The target is a DUF6795 domain-containing protein from Alteromonadales.

Target sequence: MLGMLRKKYTVELCPEVKGQLTINGLPVKNQVVERSLTYGDEEYTDSAITDSNGHFSFNNKQLQSHFPGNILHEPIVRQAIYVDYKDDNYLLWHAYQDGTEPAVEFEQMLERIVAELTTPEKEFRIPSQTIDGKSYKIYSICNW

Starting minibinder: RFRRRLSRFIRRYLRRMRRRYPRYFRKYLGLDDDDDDIDIDNLSDDELERLYHDFFRFRLRLRR

Co-folded model of the target and the binder:
Amino acid sequence: MLGMLRKKYTVELCPEVKGQLTINGLPVKNQVVERSLTYGDEEYTDSAITDSNGHFSFNNKQLQSHFPGNILHEPIVRQAIYVDYKDDNYLLWHAYQDGTEPAVEFEQMLERIVAELTTPEKEFRIPSQTIDGKSYKIYSICNW
Amino acid sequence: RFRRRLSRFIRRYLRRMRRRYPRYFRKYLGLDDDDDDIDIDNLSDDELERLYHDFFRFRLRLRR
Repeated sequence: MLGMLRKKYTVELCPEVKGQLTINGLPVKNQVVERSLTYGDEEYTDSAITDSNGHFSFNNKQLQSHFPGNILHEPIVRQAIYVDYKDDNYLLWHAYQDGTEPAVEFEQMLERIVAELTTPEKEFRIPSQTIDGKSYKIYSICNW
Repeated sequence: RFRRRLSRFIRRYLRRMRRRYPRYFRKYLGLDDDDDDIDIDNLSDDELERLYHDFFRFRLRLRR
């Protein structure tokens, strides 16, 4: 009975992801792409496989949680997308989502991942379009 | 606000990893048995985020 009184919240851990893998401009086919999402000390993983043009996608990831109703809860989601290709690991996305919904900047960047495997990993600092003085740090081999 | 929450999140994670996987944690940092542990509480926000990212990358390489 008391469990029925606890409010549940929808938490979107990661938006839809759409991207392409290339190496020297050529598609990387049939390659597993891994996604790892961390929220509330739990890790949620899934994978996708690139097609003949090197394209892959992930659905958005949502869950129901009582955690947002707890004033001690720190609503942070760690997001990682990576590829293990020919004995090396390539990081397409490593960032922290602030809150229970993706920022619009994350939605825009994750829907057009372009990952050329010869590109070195960089640190991106992306200013928030809506919150003055706020920025997001993202590690990735991609370009936007 | 977000940076403070993120810093607390990262410190909690790093302390947990140091406790659970002390040899991997020290190996990544280049610490031998005689070296003191890193003082996580005195790292800046940028140092914390960099350290966590580098440690995550190190762990990914070990999974191979």

Every structure and binding outcome here is a computed prediction, not a measurement.

What do R8K and R16G do to the starting design? In the binder's first helix, Arg8 forms a salt bridge with target Glu74, and Arg16 forms another with target Asp41.

Prediction: The modelled interaction is about as strong as before, so the starting design remains the incumbent, the best so far. Lys8 still touches target Glu74, but both salt bridges are gone, which suggests that neither contributes much.

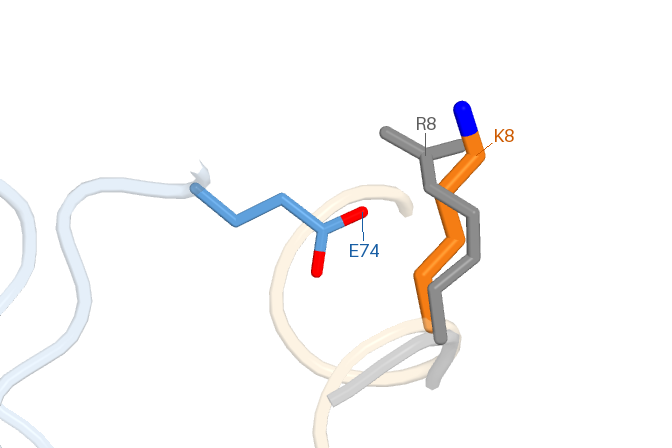
R8K beside target Glu74, with the old side chain gray, the new one orange and target residues blue. Here and below, any dashes link polar atoms that lie close in one sampled model; some don't hold up in repeat predictions, and the text doesn't count them.

What about Y24F with R57M? Binder Tyr24, in the second helix, has no lasting target contact. Arg57, in the fourth, pairs with target Glu121 and hydrogen-bonds to the backbone of target Asn89.

Prediction: The modelled interaction gets much stronger, and this becomes the incumbent. Met57 rests against target Asn89 and Leu91, and binder Phe56 now reaches that leucine too. Better nonpolar packing is a plausible reason, although the step does not separate the two replacements.

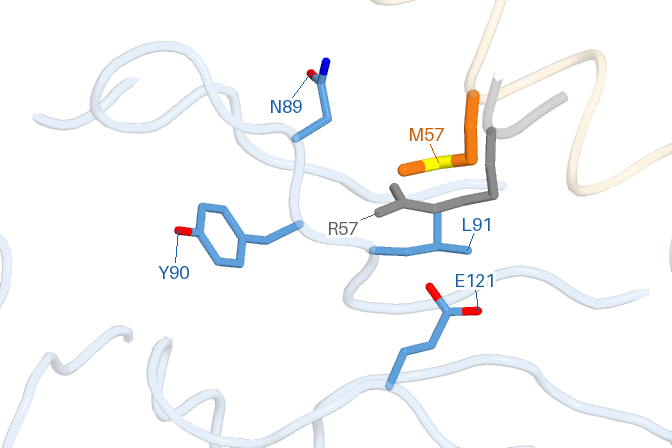
R57M among target Asn89, Tyr90, Leu91 and Glu121.

How do L6R, E49R, F56Q and L60R fare together? Binder Leu6 touches target Ile76 and Tyr96, and Glu49 pairs with target Lys137. Binder Phe56 lies against target Arg78, Ala80, Tyr82 and Leu91, and Leu60 against target Tyr82 and Asn89.

Prediction: The variant is far inferior by the score and is dropped. It cannot be placed reliably on the target, so its contacts are unknown. Making three nonpolar contacts polar while reversing a charge beside a lysine probably disrupts the fit.

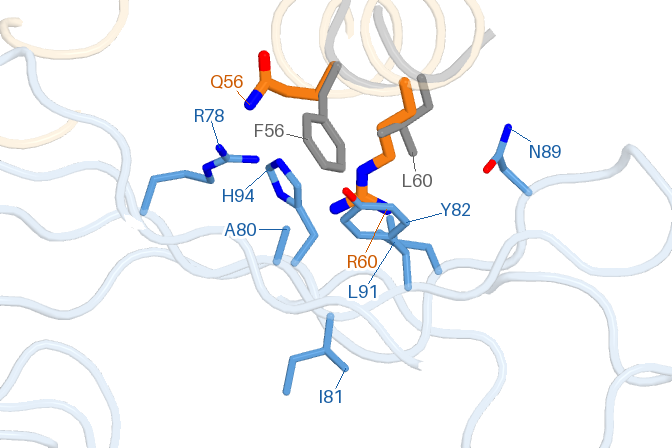
F56Q and L60R laid onto the earlier design's pose, near target Arg78, Ala80, Tyr82, Asn89 and Leu91.

What follows from Y52L, F58Y and L60I, all in the fourth helix? Binder Tyr52 contacts target Arg78 and Tyr96, Phe58 has no regular partner, and Leu60 meets target Tyr82 and Asn89.

Prediction: Computed affinity is much lower, and the incumbent stays. Ile60 keeps its neighbours, while Leu52 retains only target Tyr96. Binder Phe9 also loses target Arg78, and Phe56 loses target Leu91. Looser packing may be responsible, but no single replacement can be blamed.

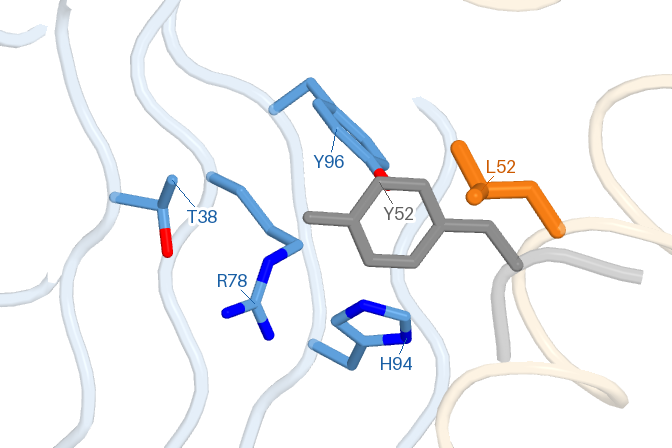
Y52L with target Thr38, Arg78, His94 and Tyr96.

Where do R5K and H53F lead? Binder Arg5 makes a salt bridge with target Asp98, while His53 hydrogen-bonds to target Glu121 and leans on target Tyr139.

Prediction: The pair is predicted to weaken binding greatly and is set aside. Lys5 keeps the bridge, and Phe53 contacts target Leu91, His94 and Tyr139. Phenylalanine cannot supply histidine's hydrogen bond, which may matter, as may the lost bridge between binder Asp46 and target Lys137.

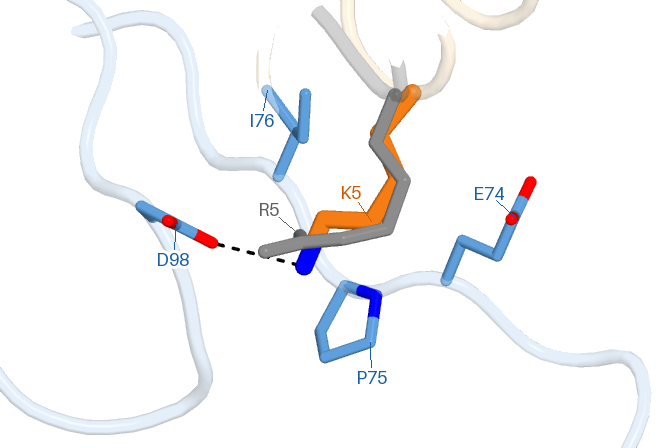
R5K near target Glu74, Pro75, Ile76 and Asp98.

What happens with F9W and L60I? Binder Phe9 sits against target Ile76, Arg78 and Tyr96, and Leu60 against target Tyr82 and Asn89.

Prediction: The computed effect is neutral, and neither replacement is kept. Both positions retain their partners, and the larger Trp9 also reaches target Thr38. An added contact need not bring a predicted gain.

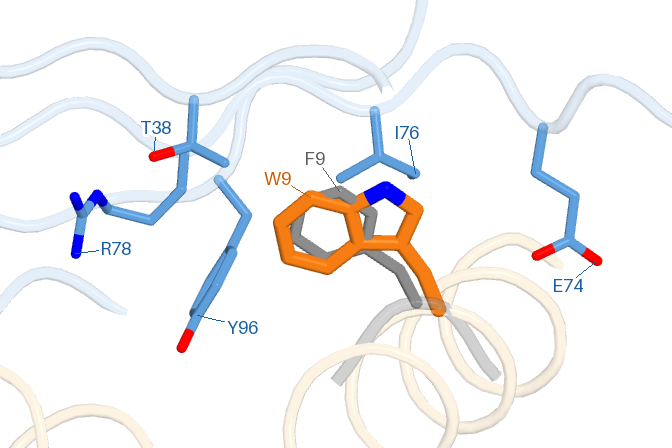
F9W among target Thr38, Glu74, Ile76, Arg78 and Tyr96.

How does the design respond to D46K, L60K and R63N? Binder Asp46 forms salt bridges with target Arg125 and Lys137. Leu60 touches target Tyr82 and Asn89, and Arg63 pairs with target Glu34 and hydrogen-bonds to target Tyr82.

Prediction: The modelled interaction gets much weaker, leaving the incumbent in place. No dependable bound arrangement emerges. Repulsion between Lys46 and the target's basic residues is one possible cause, and a charge at the formerly nonpolar position 60 is another.

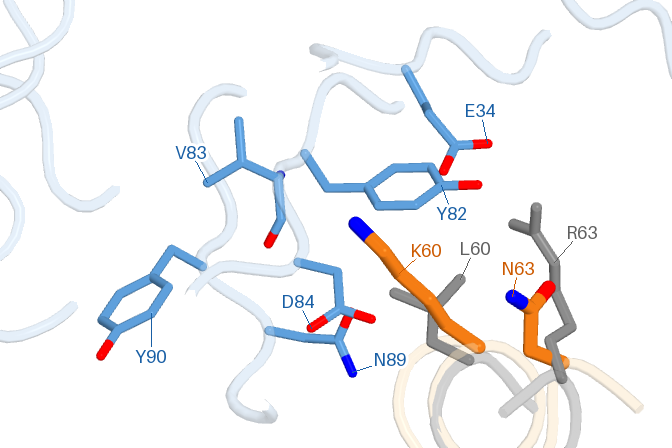
L60K and R63N laid onto the earlier design's pose, near target Glu34, Tyr82, Asp84 and Asn89.

What if F9W and L60I come with R1S and R59Q? Binder Phe9 still meets target Ile76, Arg78 and Tyr96, and Leu60 target Tyr82 and Asn89. Arg1 has no stable partner, while Arg59 pairs with target Glu43.

Prediction: This design is superior by the score, and all four replacements carry forward. Trp9 again adds target Thr38, and Ile60 keeps its contacts. Ser1 and Gln59 do not engage the target, yet they alone distinguish this step from the neutral F9W and L60I pair. Binder Arg63 switches from target Glu34 to Glu43, so a rearrangement of charges may contribute.

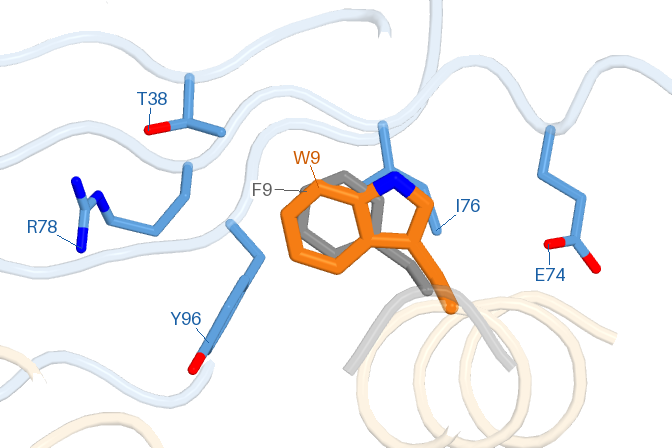
F9W surrounded by target Thr38, Glu74, Ile76, Arg78 and Tyr96.

What should we expect of R16V, F56W and R64Y? Binder Arg16 pairs with target Asp41, and the terminal Arg64 with target Glu34 and Asp84. Binder Phe56 sits among target Ser36, Arg78, Ala80, Tyr82, Leu91 and His94.

Prediction: The predicted effect is strongly negative, so the incumbent stands. Val16 loses contact, Tyr64 touches target Asp84 without a salt bridge, and Trp56 no longer meets target Tyr82 or Leu91. Tryptophan may be too bulky here, though the lost charges could also matter.

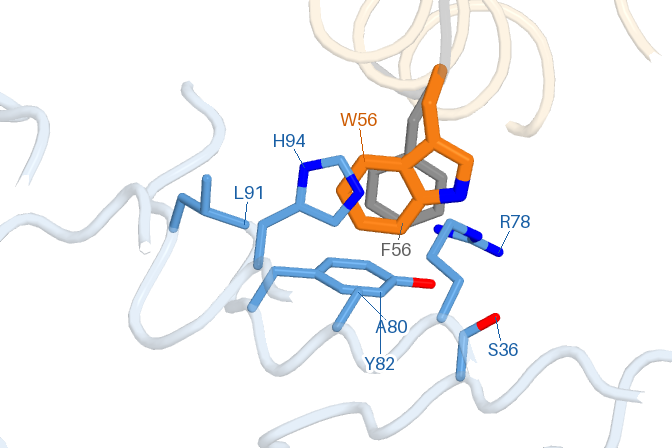
F56W with target Ser36, Arg78, Ala80, Tyr82, Leu91 and His94.

What comes of I10G, Y52L and L62Q? Binder Ile10 touches target Tyr96, Tyr52 now contacts target Arg78 and His94, and Leu62 has no persistent contact.

Prediction: Modelled affinity is higher, giving a new incumbent. Leu52 settles against target Tyr96, while Gly10 and Gln62 make no lasting contact and binder Trp9 trades target Thr38 and Arg78 for Glu74. These contacts do not readily explain the gain. Y52L also appears in an earlier, much inferior variant, so its effect may depend on the surrounding sequence.

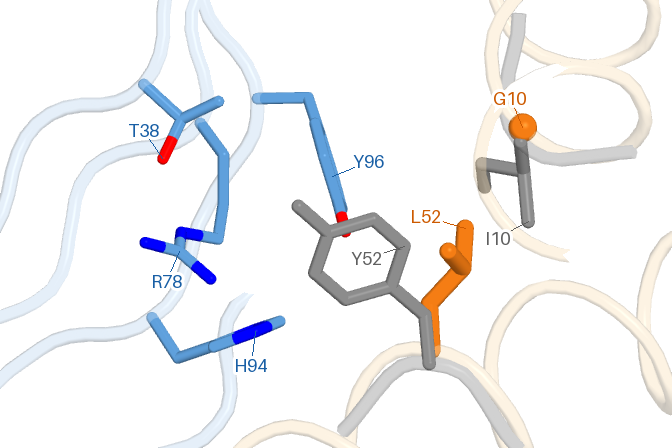
Y52L and I10G near target Thr38, Arg78, His94 and Tyr96.

How do M17Q, D32S and D46E compare with this incumbent? Of the original binder residues, only Asp46 engages the target, through a salt bridge to its Lys137.

Prediction: The two designs are about level by the score, and the incumbent stays. Gln17 and Ser32 find no partners, and the longer Glu46 only grazes target Lys137, suggesting that this bridge is dispensable.

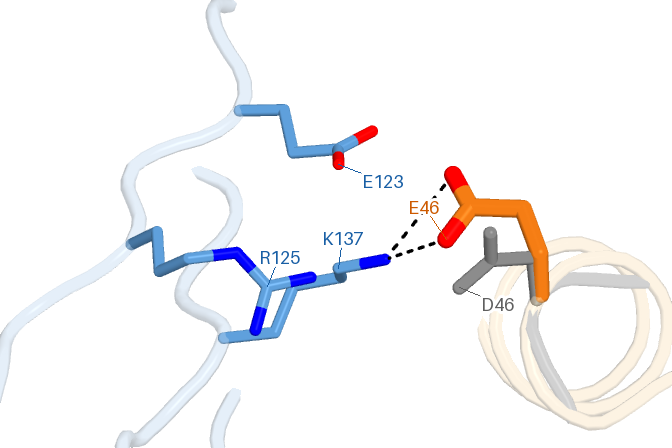
D46E beside target Glu123, Arg125 and Lys137.

What is the effect of L6W, I60T, R63M and R64T? Binder Leu6 contacts target Ile76 and Tyr96, and Ile60 target Tyr82 and Asn89. Arg63 pairs with target Glu43, and Arg64 hydrogen-bonds to the backbone of target Asp87.

Prediction: Expected affinity is far lower, and nothing is kept. Trp6 loses target Ile76, Met63 has no partner, and Thr64 touches target Asp84 instead. Thr60 keeps target Tyr82 and hydrogen-bonds to target Asn89. Poorer nonpolar packing and less positive charge beside an acidic surface could both contribute.

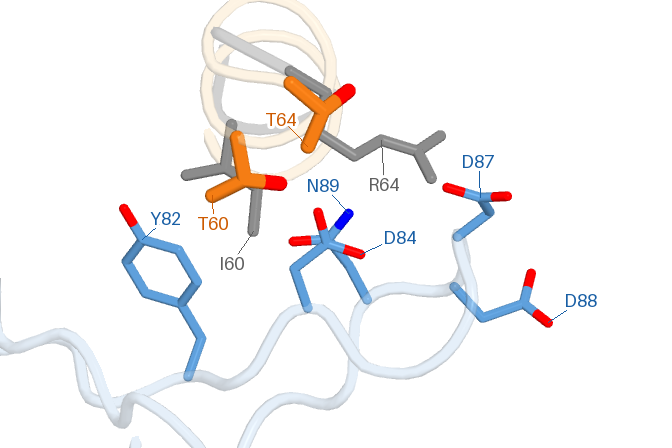
R64T and I60T with target Tyr82, Asp84, Asp87, Asp88 and Asn89.

And M17Q with D46E on their own? Binder Met17 has no regular contact, and Asp46 pairs with target Lys137.

Prediction: Computed affinity is essentially unchanged, as is the incumbent. Glu46 again just brushes target Lys137, and leaving out D32S makes no evident difference.

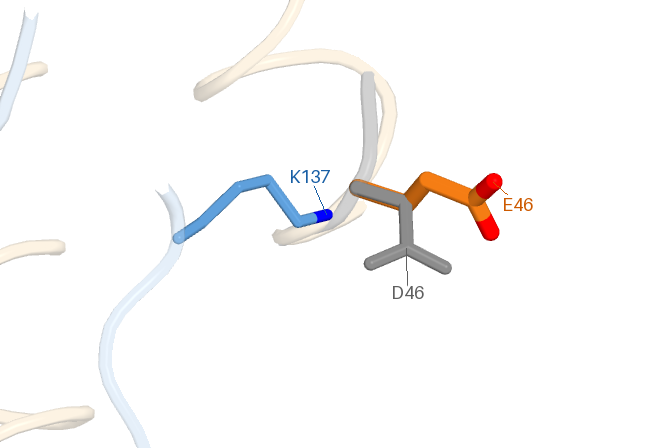
D46E next to target Lys137.

What if D46E is paired with F56L? Binder Asp46 bridges to target Lys137, and Phe56 touches target Ser36, Arg78, Ala80, Tyr82, Leu91 and His94.

Prediction: The modelled interaction holds about steady, and the incumbent is retained. Glu46 loses contact, while Leu56 keeps target Ala80, Leu91 and His94. A smaller nonpolar residue seems sufficient, perhaps helped by new hydrogen bonds from binder Tyr13 and Gln59 to target Arg78.

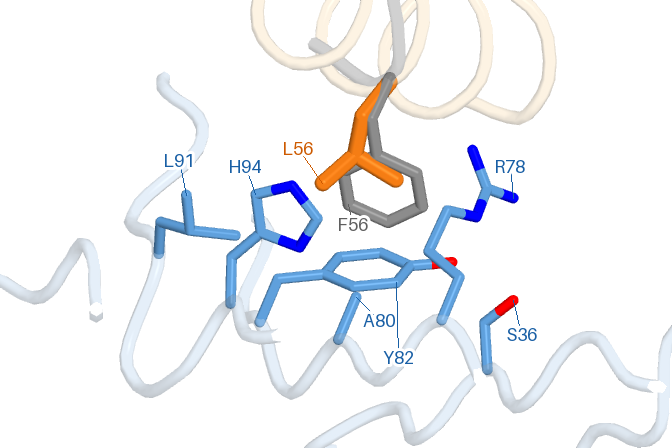
F56L among target Ser36, Arg78, Ala80, Tyr82, Leu91 and His94.

Where do R5H, R16S, R50F and L52F take the design? Binder Arg5 bridges to target Asp98 and lies along target Glu74, Pro75 and Ile76. Arg16 pairs with target Asp41, Arg50 grazes target Tyr139, and Leu52 touches target Tyr96.

Prediction: This step is predicted to weaken binding sharply and is discarded. His5 keeps target Glu74 and Ile76 but loses the bridge. Ser16 and Phe50 have no partners, and Phe52 stays on target Tyr96. Since losing binder Arg16 is tolerated in the first step, position 5 is a likelier cause, though it is not isolated.

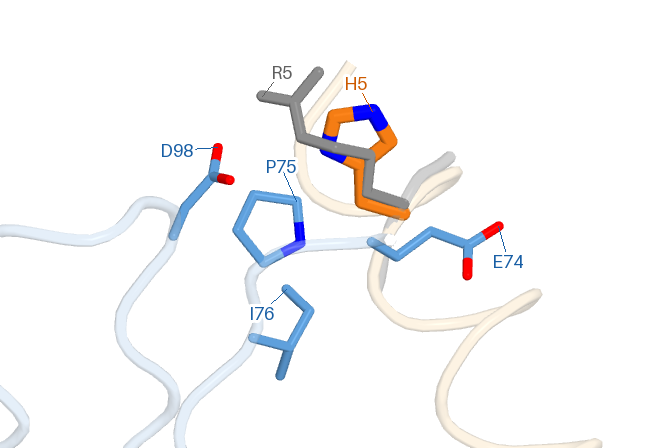
R5H near target Glu74, Pro75, Ile76 and Asp98.

What do W9E and R64N bring? Binder Trp9 lies against target Glu74, Ile76 and Tyr96, and Arg64 hydrogen-bonds to the backbone of target Asp87.

Prediction: The predicted effect is negative, and the incumbent remains. Glu9 scarcely reaches target Ile76, and Asn64 only skims target Asp84 and Asn89. Exchanging a broad ring for an acid probably costs nonpolar packing, and the lost hydrogen bond may add to that.

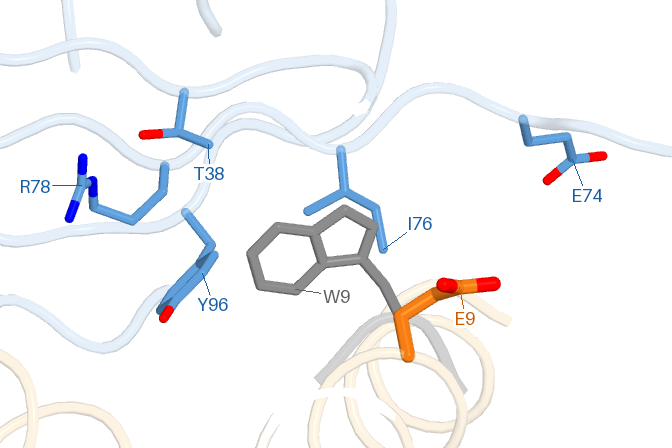
W9E with target Thr38, Glu74, Ile76, Arg78 and Tyr96.

How do R4E and F55L turn out? Neither binder Arg4 nor Phe55 has a lasting target contact.

Prediction: Modelled affinity stays about the same, and neither replacement is adopted. The new residues also find no partners. Binder Arg12 loses its bridge to target Glu74, apparently at little cost.

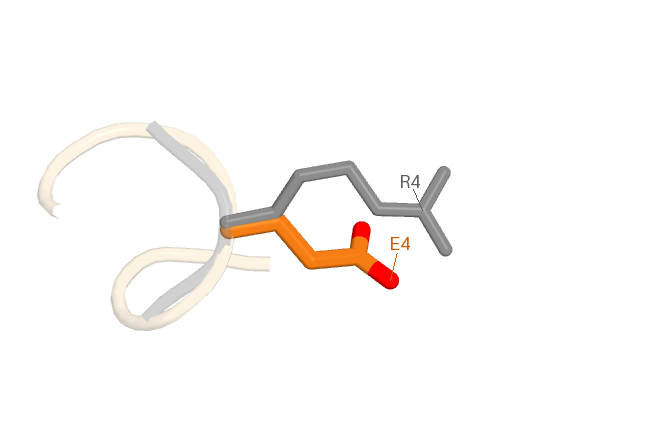
R4E, with no target residue close enough to be drawn.

The best design overall is the incumbent from the tenth step. It carries R1S, F9W, I10G, Y24F, Y52L, R57M, R59Q, L60I and L62Q, and its predicted affinity is much higher than that of the starting design.

Final sequence: SFRRRLSRWGRRYLRRMRRRYPRFFRKYLGLDDDDDDIDIDNLSDDELERLLHDFFMFQIRQRR

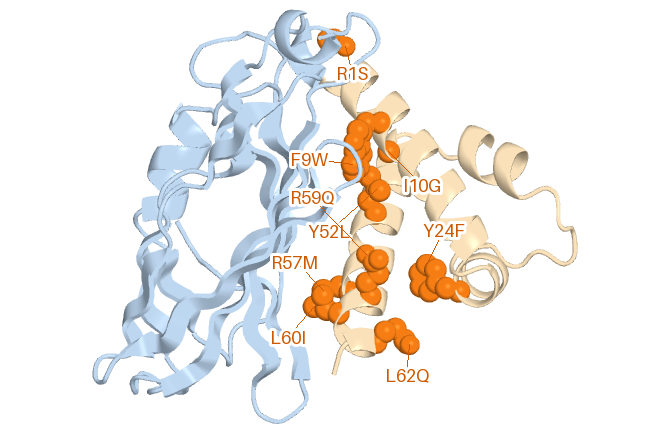
The final complex, with the target pale blue, the binder pale orange and side chains that differ from the start as orange spheres.

What, then, does this target want from a binder? The predictions favor nonpolar side chains from the first and fourth helices laid across the target's strands. Binder Phe2, Leu6 and an aromatic residue at position 9 cover target Ile76 and Tyr96, with Leu52 joining them on the tyrosine. Phenylalanine or leucine at binder position 56, methionine at 57 and leucine or isoleucine at 60 suit the patch around target Ala80, Tyr82 and Leu91.

Around these, the favored designs keep binder Arg5 against target Asp98, His53 against target Glu121, acidic residues at 46 and 49 near target Lys137, and arginines at 63 and 64 near the target's acidic groups. Salt bridges from binder positions 8, 12 and 16 appear optional.

The predictions argue against charged or polar residues at binder positions 6, 9, 56 and 60, tryptophan at 6 or 56, and positive charge at 46 or 49. Each of these warnings rests on replacements made in combination, so each remains an inference.